# Fitting a nanobody to a DUF2442 protein

Exposed backbone needs hydrogen-bond partners, nonpolar side chains favor being covered, and charged groups are costly to pull out of water. This site on a DUF2442 domain-containing protein from Gammaproteobacteria puts all three side by side, across strands, loops and a stretch of helix. A binder has to accommodate them together.

Target sequence: MIKIIRIEPLEGKLLRLYFSDASHGDYDLQPLIARHTELVQPLTDDNYFKRCYLELGALCWPNGLELSPANIHRKLAERQLLRYEEKVA

Starting nanobody: EVQVVESGGGLVQPGGSLRLSCAASGFTLGGSGNVLGWYRQAPGNQHERVAIIFSDGDTFYPDSVKGRFTISRDNAKNTGYLQMNSLKSEDTAVYYCAAFNKLLGDARYWGQGTQVTVSS

The predicted pose of the binder on its target:
């Protein structure tokens, strides 16, 4: 089961997410925020956006917004945005 | 070793007040990215987060307690607090504090809990 194990905030609405399968990818929240739904609207404020936290491997915000790690991982893979940690022999 | 210990629970009348404490050791509550949350669990229910305080002092509450509960932190004592006012019977629960870093998905540090009972 895919979980997020670490968040690294980047510029804008971009978060680098590290997954339990040793992959990582840069997830841009701007398209979700542009939907302007009640749960995502507060993320337009940078101070609120940085209040994200991990709960049981899911990406969450204090207002109850919760994003599935498996869905994010799938979206990043489909767009060829996942990177796996490369071993050096 | 990280420990968090809750205290201050008890029996109180509806409309009354209680102040809970969460003493931490081995974990700096005001450290960068560190978060303290208060949770509660009534019999037969799942945990409910009732307050969260971020390292810069910003706080958030669900609607069920907003305006009645206040979370705070004393960095010099490495202790968090939950001030509970205007208590109702539905606030009866075991209250837990949890300490964690918001950017890491691994360890959360929970206390053993303190009982709050609002009678009548």
């Amino acid at each position: 089961m895919i979980k997020i194990i670490r968040i690294e905030p980047l510029e804008g609405k971009l978060l680098r997410l590290y997954f339990s399968d040793a992959s990582h990818g840069d997830y841009d929240l701007q398209p979700l925020i542009a939907r302007h739904t009640e749960l995502v609207q507060p993320l337009t404020d940078d101070n609120y956006f940085k209040r994200c936290y991990l709960e049981l491997g899911a990406l969450c915000w204090p207002n109850g917004l919760e994003l599935s790690p498996a869905n994010i991982h799938r979206k990043l893979a489909e767009r060829q945005l996942l990177r796996y940690e490369e071993k050096v022999a | 070793e990280v420990q968090v210990v809750e205290s201050g629970g008890g029996l109180v009348q509806p409309g009354g007040s209680l102040r809970l404490s969460c003493a931490a050791s081995g974990f700096t509550l005001g450290g960068s990215g560190n978060v303290l949350g208060w949770y509660r669990q009534a019999p037969g229910n799942q945990h409910e987060r009732v307050a969260i305080i971020f390292s810069d002092g910003d706080t958030f509450y669900p609607d069920s307690v907003k305006g009645r509960f206040t979370i705070s932190r004393d960095n010099a004592k490495n202790t968090g607090y939950l001030q509970m006012n205007s208590l109702k019977s539905e606030d009866t629960a075991v209250y837990y504090c949890a300490a964690f870093n918001k950017l890491l998905g691994d360890a959360r540090y929970w206390g053993q809990g303190t009982q709050v009972t609002v009678s009548s």

Every structure here was predicted, and every outcome came from a computed assessment of the interface rather than a measurement. Residues are numbered sequentially along each chain, without an antibody numbering scheme. Mutations were always in the nanobody, and each design was compared with its parent sequence, the best one so far.

At the start, the nanobody's CDR2 loop gathered around target R51 and P62. Its CDR3 loop hydrogen-bonded to the target backbone at I5, I7, K50 and L54.

## Design 1: L103->F

L103 in CDR3 lay against target I7 and P9, pairing its backbone with that of I7. L103->F left the ranking about the same and was not kept. Phenylalanine made the same contacts, suggesting room for a ring. Nearby, nanobody K102 now sat close to target R51, another positive charge.

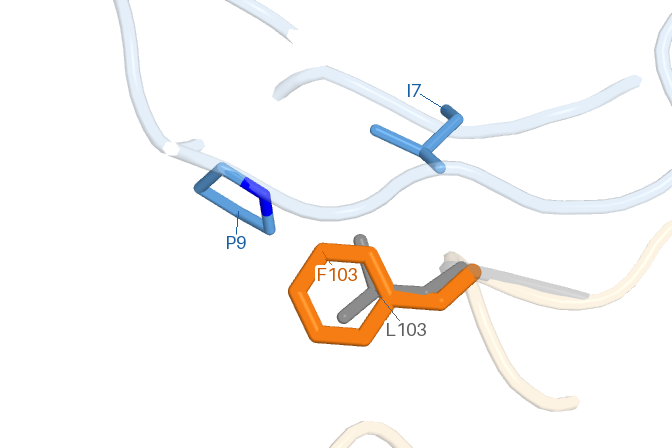
L103->F beside target I7 and P9, with the old side chain gray, the new one orange and target residues blue. Dashes in these pictures mark polar contacts in a single prediction; the text goes by what most predictions agree on, which may be fewer bonds.

## Design 2: D56->Y and L103->W

D56->Y replaced a CDR2 aspartate that formed a salt bridge with target R51, while L103->W enlarged the side chain against target I7 and P9. The design was predicted to bind far worse. It could not be placed reliably on the target, so the lost charge and the added bulk both remained possible causes.

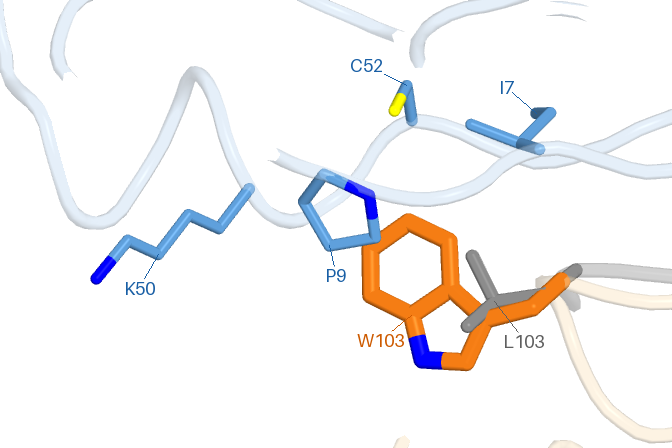
L103->W with target I7, P9, K50 and C52.

## Design 3: S32->A and L103->F

S32->A changed a CDR1 residue with no consistent target contact, and L103->F again replaced the leucine on target I7 and P9. The pair was expected to make little difference, and the parent sequence stood. A32 found no partner, while F103 preserved the leucine's contacts. Nanobody K102 again approached target R51.

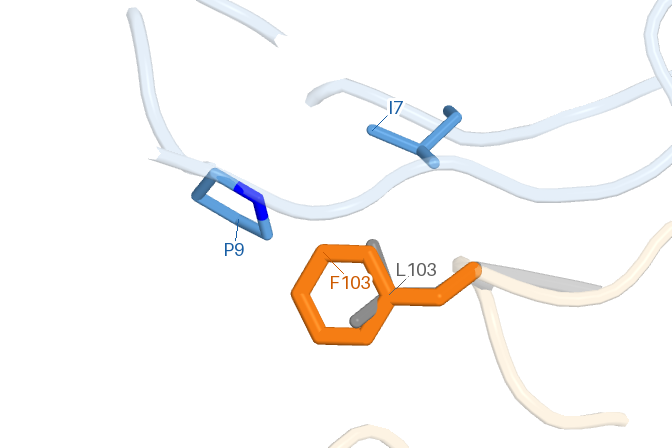
L103->F next to target I7 and P9.

## Design 4: K102->Q

K102 in CDR3 hydrogen-bonded to the backbone of target K50, rested on Y53 and paired backbones with L54. With K102->Q, the design ranked higher and became the parent sequence.

Glutamine kept the K50 and Y53 contacts and added a hydrogen bond to the backbone of target C52, although the L54 pairing was absent in this model. Its neutral amide can both donate and accept hydrogen bonds, which probably suited this backbone while avoiding repulsion from target R51.

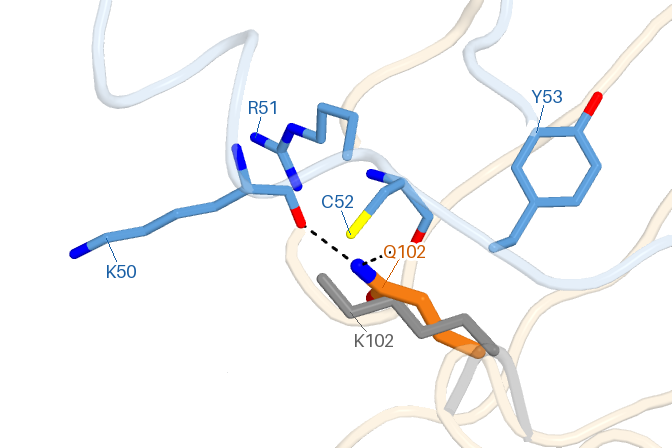
K102->Q with target K50, R51, C52 and Y53.

## Design 5: Q102->N

Q102->N shortened the side chain that reached the backbone of target K50 and C52. This was expected to hurt binding. Asparagine retained the C52 bond and the contact with target Y53 but lost K50, suggesting that the amide needed glutamine's reach.

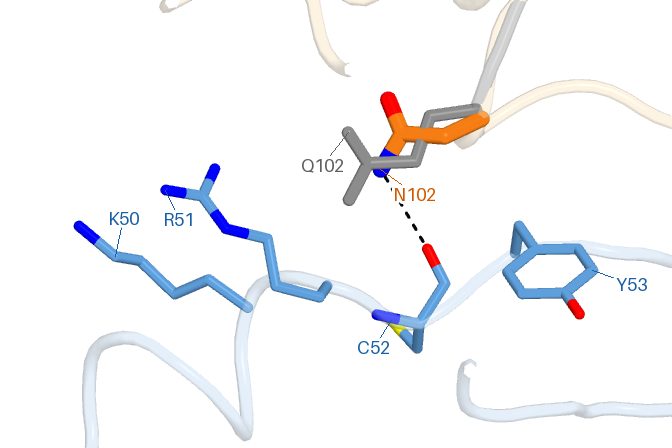
Q102->N with target K50, R51, C52 and Y53.

## Design 6: F100->L and R108->V

In CDR3, F100 leaned on target Y53, while R108 formed a salt bridge with target E55 and a hydrogen bond to the L54 backbone. Combining F100->L and R108->V gave a design that ranked far lower.

L100 only grazed target Y53 and L54, and V108 traded the arginine's polar interactions for contact with target L56. Either change could have caused the drop.

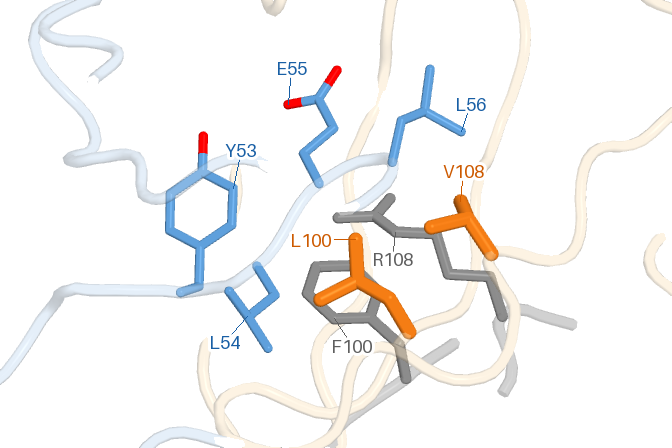
R108->V and F100->L with target Y53, L54, E55 and L56.

## Design 7: F54->Y and L103->F

F54->Y added a hydroxyl to the CDR2 ring lying against target R51 and P62, and L103->F replaced the leucine on target I7 and P9. The design was predicted to bind better, and both mutations were carried forward.

Y54 no longer touched P62, but it stayed against R51 and hydrogen-bonded to its backbone. F103 kept the leucine's contacts. Since L103->F alone had been neutral, the tyrosine was the likelier contributor, though that comparison predated Q102.

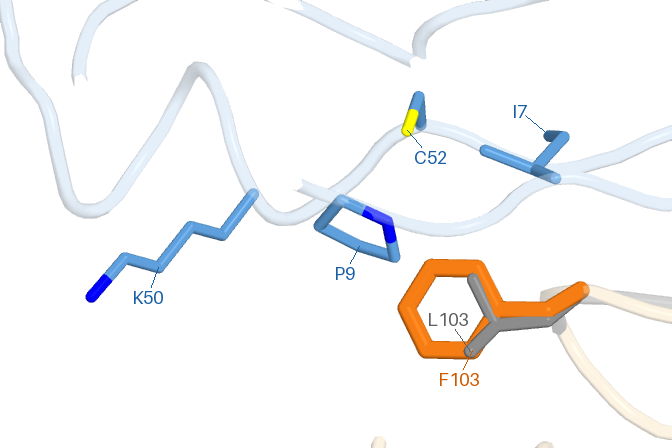
L103->F with target I7, P9, K50 and C52.

## Design 8: F60->M and F103->L

F60 in CDR2 now contacted target Y48, P62 and N63. F60->M was combined with F103->L, a reversal at target I7 and P9. The result was expected to be a much weaker binder.

M60 touched target Y48, R51 and P62, and L103 kept the contacts of F103. A flexible methionine may have covered its patch less well than a flat ring, but the reversal could also have contributed.

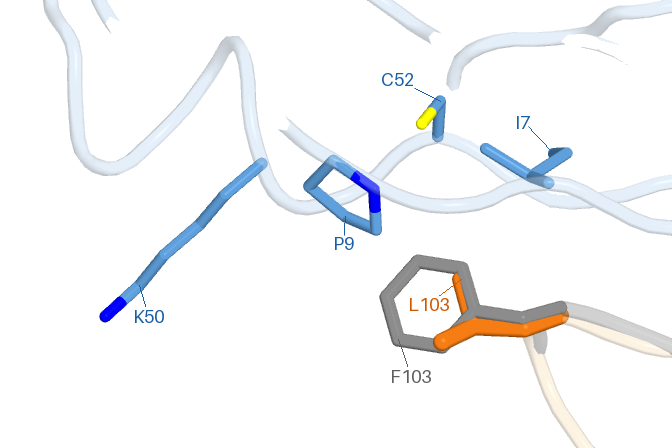
F103->L with target I7, P9, K50 and C52.

## Design 9: F60->L

F60->L, made alone, replaced the ring against target Y48, P62 and N63. It ranked lower than the parent sequence. Leucine reached only P62, and nanobody F100 lost its contact with target Y53. Hydrophobicity alone seemed insufficient here, with the ring's breadth and shape probably mattering too.

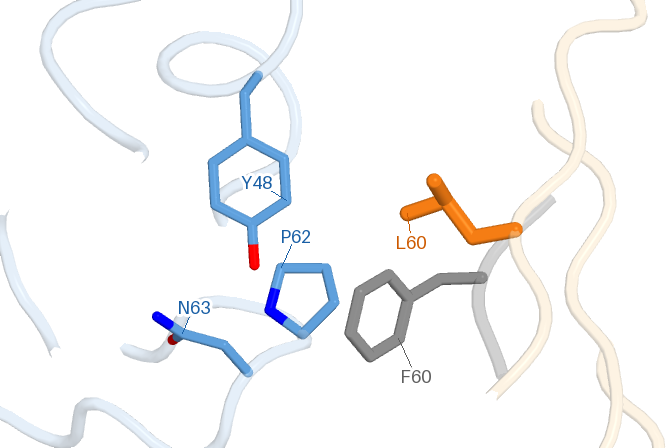
F60->L with target Y48, P62 and N63.

## Design 10: A107->E

A107->E put a negative charge at a CDR3 position that had no lasting target contact. Predicted binding was essentially unchanged, and the mutation was dropped. Glutamate also found no partner, which likely explained its lack of effect.

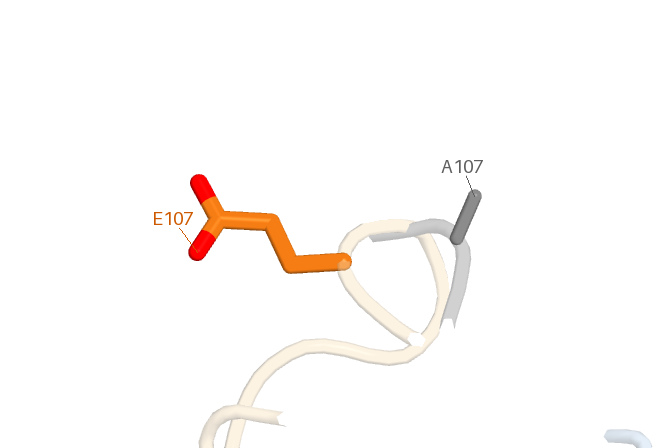
A107->E, with the old binder laid onto the new pose and no target residue close enough to draw.

## Design 11: F103->M and R108->G

F103->M replaced the ring on target I7 and P9, while R108->G removed the side chain that engaged target E55 and the L54 backbone. Together they were expected to hurt badly.

Methionine preserved the contacts at 103, whereas glycine lost touch with the target. That pointed toward the missing arginine, although neither mutation was tested alone.

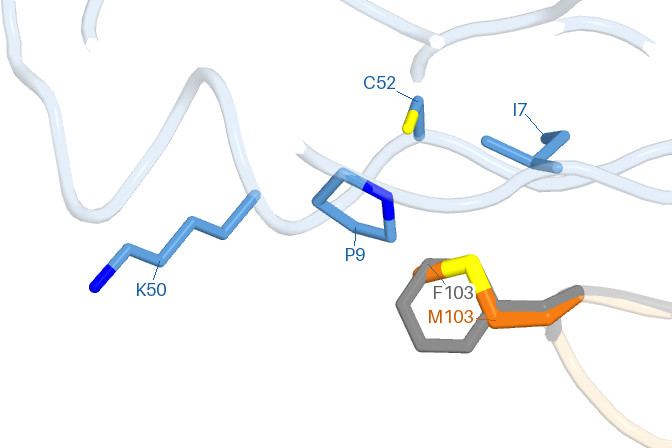
F103->M with target I7, P9, K50 and C52.

## Design 12: F60->I and F103->L

F60->I put a branched side chain where the ring met target Y48, P62 and N63, and F103->L restored leucine at target I7 and P9. This design ranked far lower.

I60 contacted target Y48, R51 and P62, and L103 held its usual partners. Those contacts did not explain so large a drop, but the result fit a preference for a ring at 60.

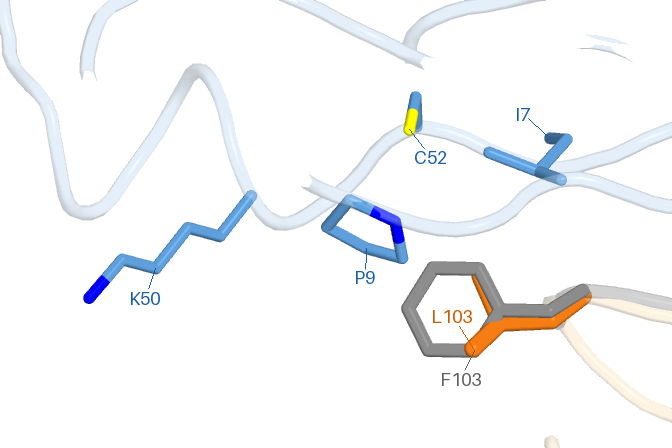
F103->L beside target I7, P9, K50 and C52.

## Design 13: N34->Y and G105->A

N34 in CDR1 had no regular target partner, and G105 in CDR3 paired its backbone with target I5. With N34->Y and G105->A, the nanobody was predicted to bind worse.

Y34 stayed out of contact. A105 kept the backbone bond and added packing against I5, while nanobody F103 gained contact with target C52. These gains left the decline unexplained. The loop may have favored glycine's conformational freedom, or the tyrosine may have disturbed its neighbors.

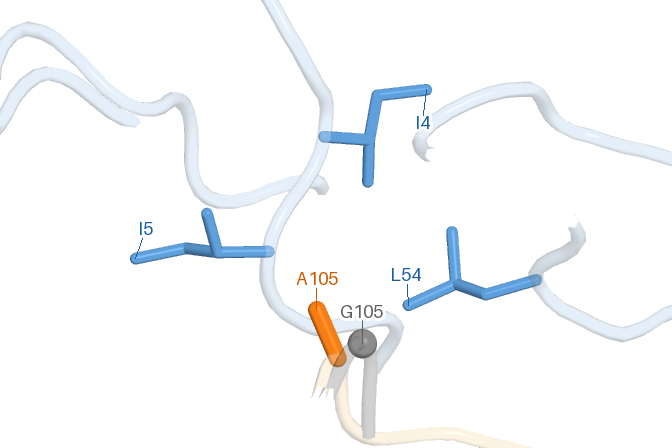
G105->A with target I4, I5 and L54.

## Design 14: L104->Y

L104->Y changed the CDR3 leucine resting on target R6. The design ranked about level with the parent sequence and was not kept. Tyrosine maintained the packing and added a hydrogen bond to R6, perhaps one worth little more than the bonds to water it replaced.

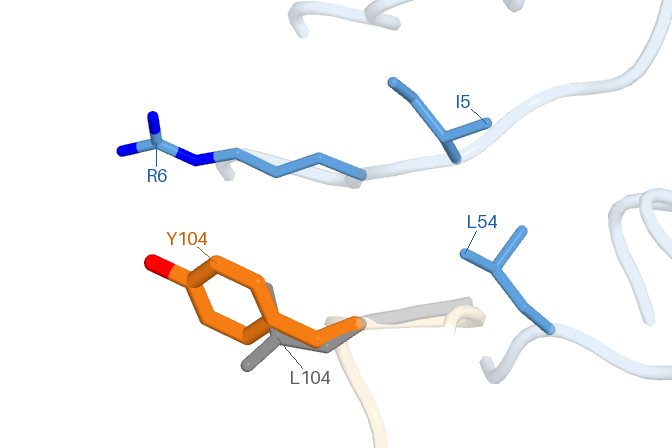
L104->Y with target I5, R6 and L54.

## Design 15: Q102->L and F103->V

Q102->L removed the amide bonded to the backbone of target K50 and C52, and F103->V shrank the side chain on target I7 and P9. A far weaker binder was predicted. The modelled placement was too uncertain to assign contacts. Leucine's side chain cannot hydrogen-bond and valine covers less surface, so both were plausible causes.

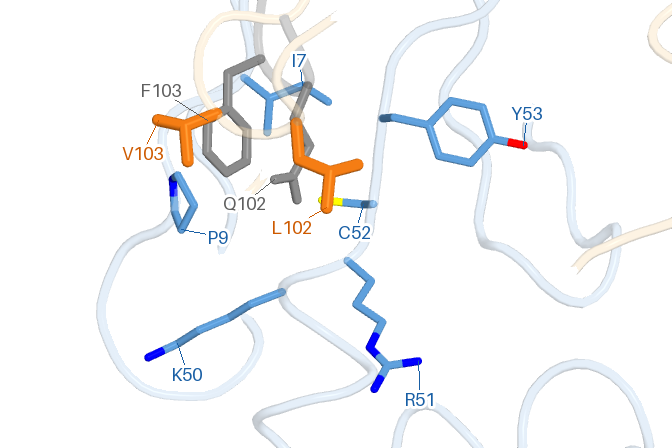
Q102->L and F103->V with target I7, P9, K50, R51, C52 and Y53.

## Design 16: D58->S and F100->Y

D58 in CDR2 lay against target R51 and formed a salt bridge with it, while F100 contacted target Y53. D58->S with F100->Y was expected to hurt binding greatly.

S58 hydrogen-bonded to R51, but nanobody Y54 lost its bond to that residue's backbone. Y100 made no consistent target contact, and nanobody R108 now touched Y53. The added hydroxyl may have displaced the ring at 100, though the serine's share could not be separated.

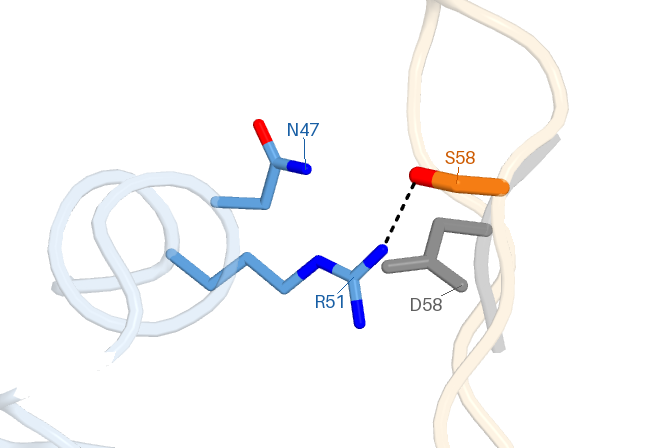
D58->S with target N47 and R51.

## Design 17: G30->S and D58->A

G30->S altered a CDR1 residue with no stable target contact, and D58->A removed a carboxylate paired with target R51. The design was expected to be a stronger binder and became the parent sequence.

S30 remained off the interface and A58 only brushed R51, so no new contact explained the gain. With nanobody D56 already pairing with R51, another acid may not have repaid the cost of shedding water. Alternatively, serine may have steadied CDR1.

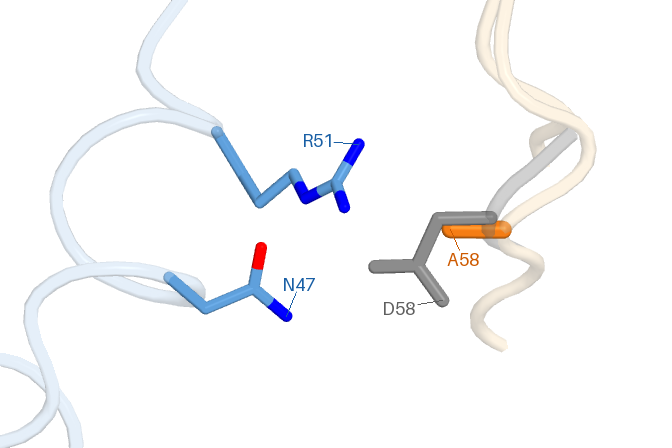
D58->A with target N47 and R51.

## Design 18: L104->R and A107->E

L104->R replaced the leucine on target R6, and A107->E changed an alanine with no regular partner. The ranking hardly moved, and neither was kept. R104 left R6 and only skimmed target I5 and L54, while E107 stayed unengaged. Packing against R6 therefore appeared to contribute little.

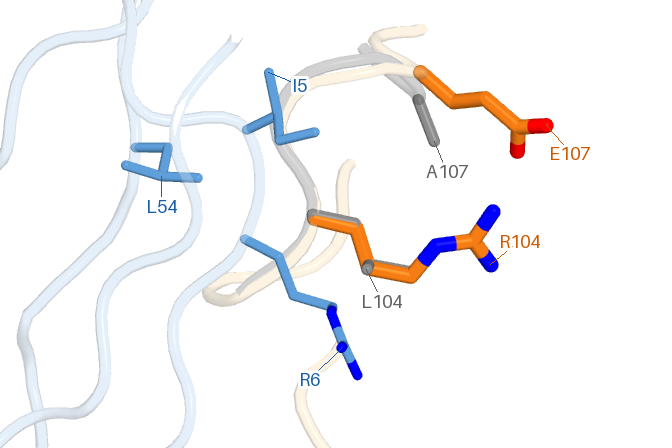
L104->R and A107->E with target I5, R6 and L54.

## Design 19: F103->Y and L104->R

F103->Y added a hydroxyl to the ring on target I7 and P9, and L104->R again replaced the leucine on target R6. The design was predicted to bind about as well as the parent sequence, which stayed in place.

Y103 kept its contacts and hydrogen-bonded to the backbone of target K50, R104 lightly touched target I5 and L54, and nanobody Y39 met target E55. Again, an extra hydrogen bond brought no evident advantage.

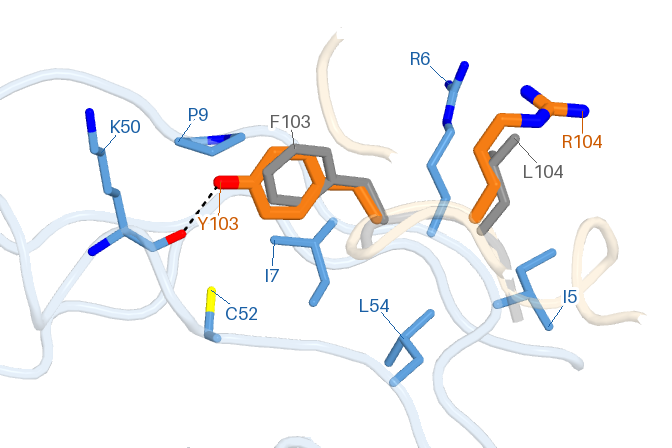
F103->Y and L104->R with target I5, R6, I7, P9, K50, C52 and L54.

## The resulting nanobody

Design 17 was the best overall, carrying G30->S, F54->Y, D58->A, K102->Q and L103->F. It was predicted to bind far better than the starting nanobody. Its confidently modelled interface also included hydrogen bonds from framework Y39 to target E55 and from framework R49 to target Y53.

Final sequence: EVQVVESGGGLVQPGGSLRLSCAASGFTLSGSGNVLGWYRQAPGNQHERVAIIYSDGATFYPDSVKGRFTISRDNAKNTGYLQMNSLKSEDTAVYYCAAFNQFLGDARYWGQGTQVTVSS

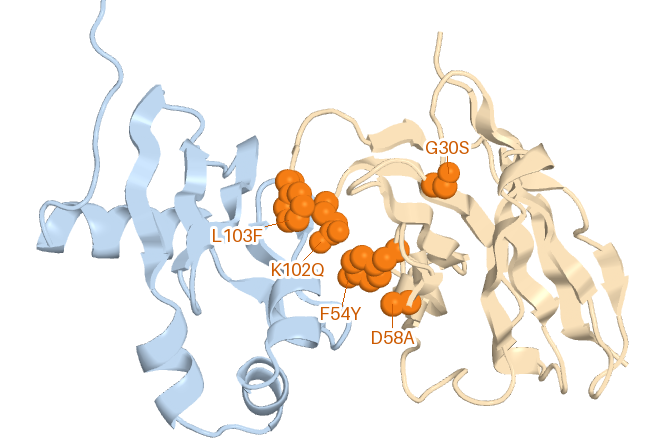
The whole final complex, with the target pale blue, the nanobody pale orange and side chains that differ from the start as orange spheres.

## What this target wants from a binder

The predictions favor a CDR3 that pairs backbones with target I5, I7 and L54. The clearest side-chain preference is glutamine at nanobody position 102, neutral and long enough to reach the backbone of target K50 and C52. At 103, phenylalanine or tyrosine covers target I7 and P9, as leucine did equally well at the start. Keeping F100 on target Y53, R108 on target E55 and glycine at 105 also looks favorable, though that evidence comes from paired mutations.

In CDR2, the predictions favor phenylalanine at 60 against target Y48 and P62, and probably Y54 and D56 around target R51. The acid at 58 appears dispensable, at least as alanine alongside S30. Nanobody positions 104 and 107 tolerated the replacements tried.

The predictions argue against shortening or removing the amide at 102, replacing the ring at 60 with an aliphatic side chain, giving up R108, or combining Y56 with W103. They also caution against judging a mutation by added contacts alone, since several designs gained them without ranking higher.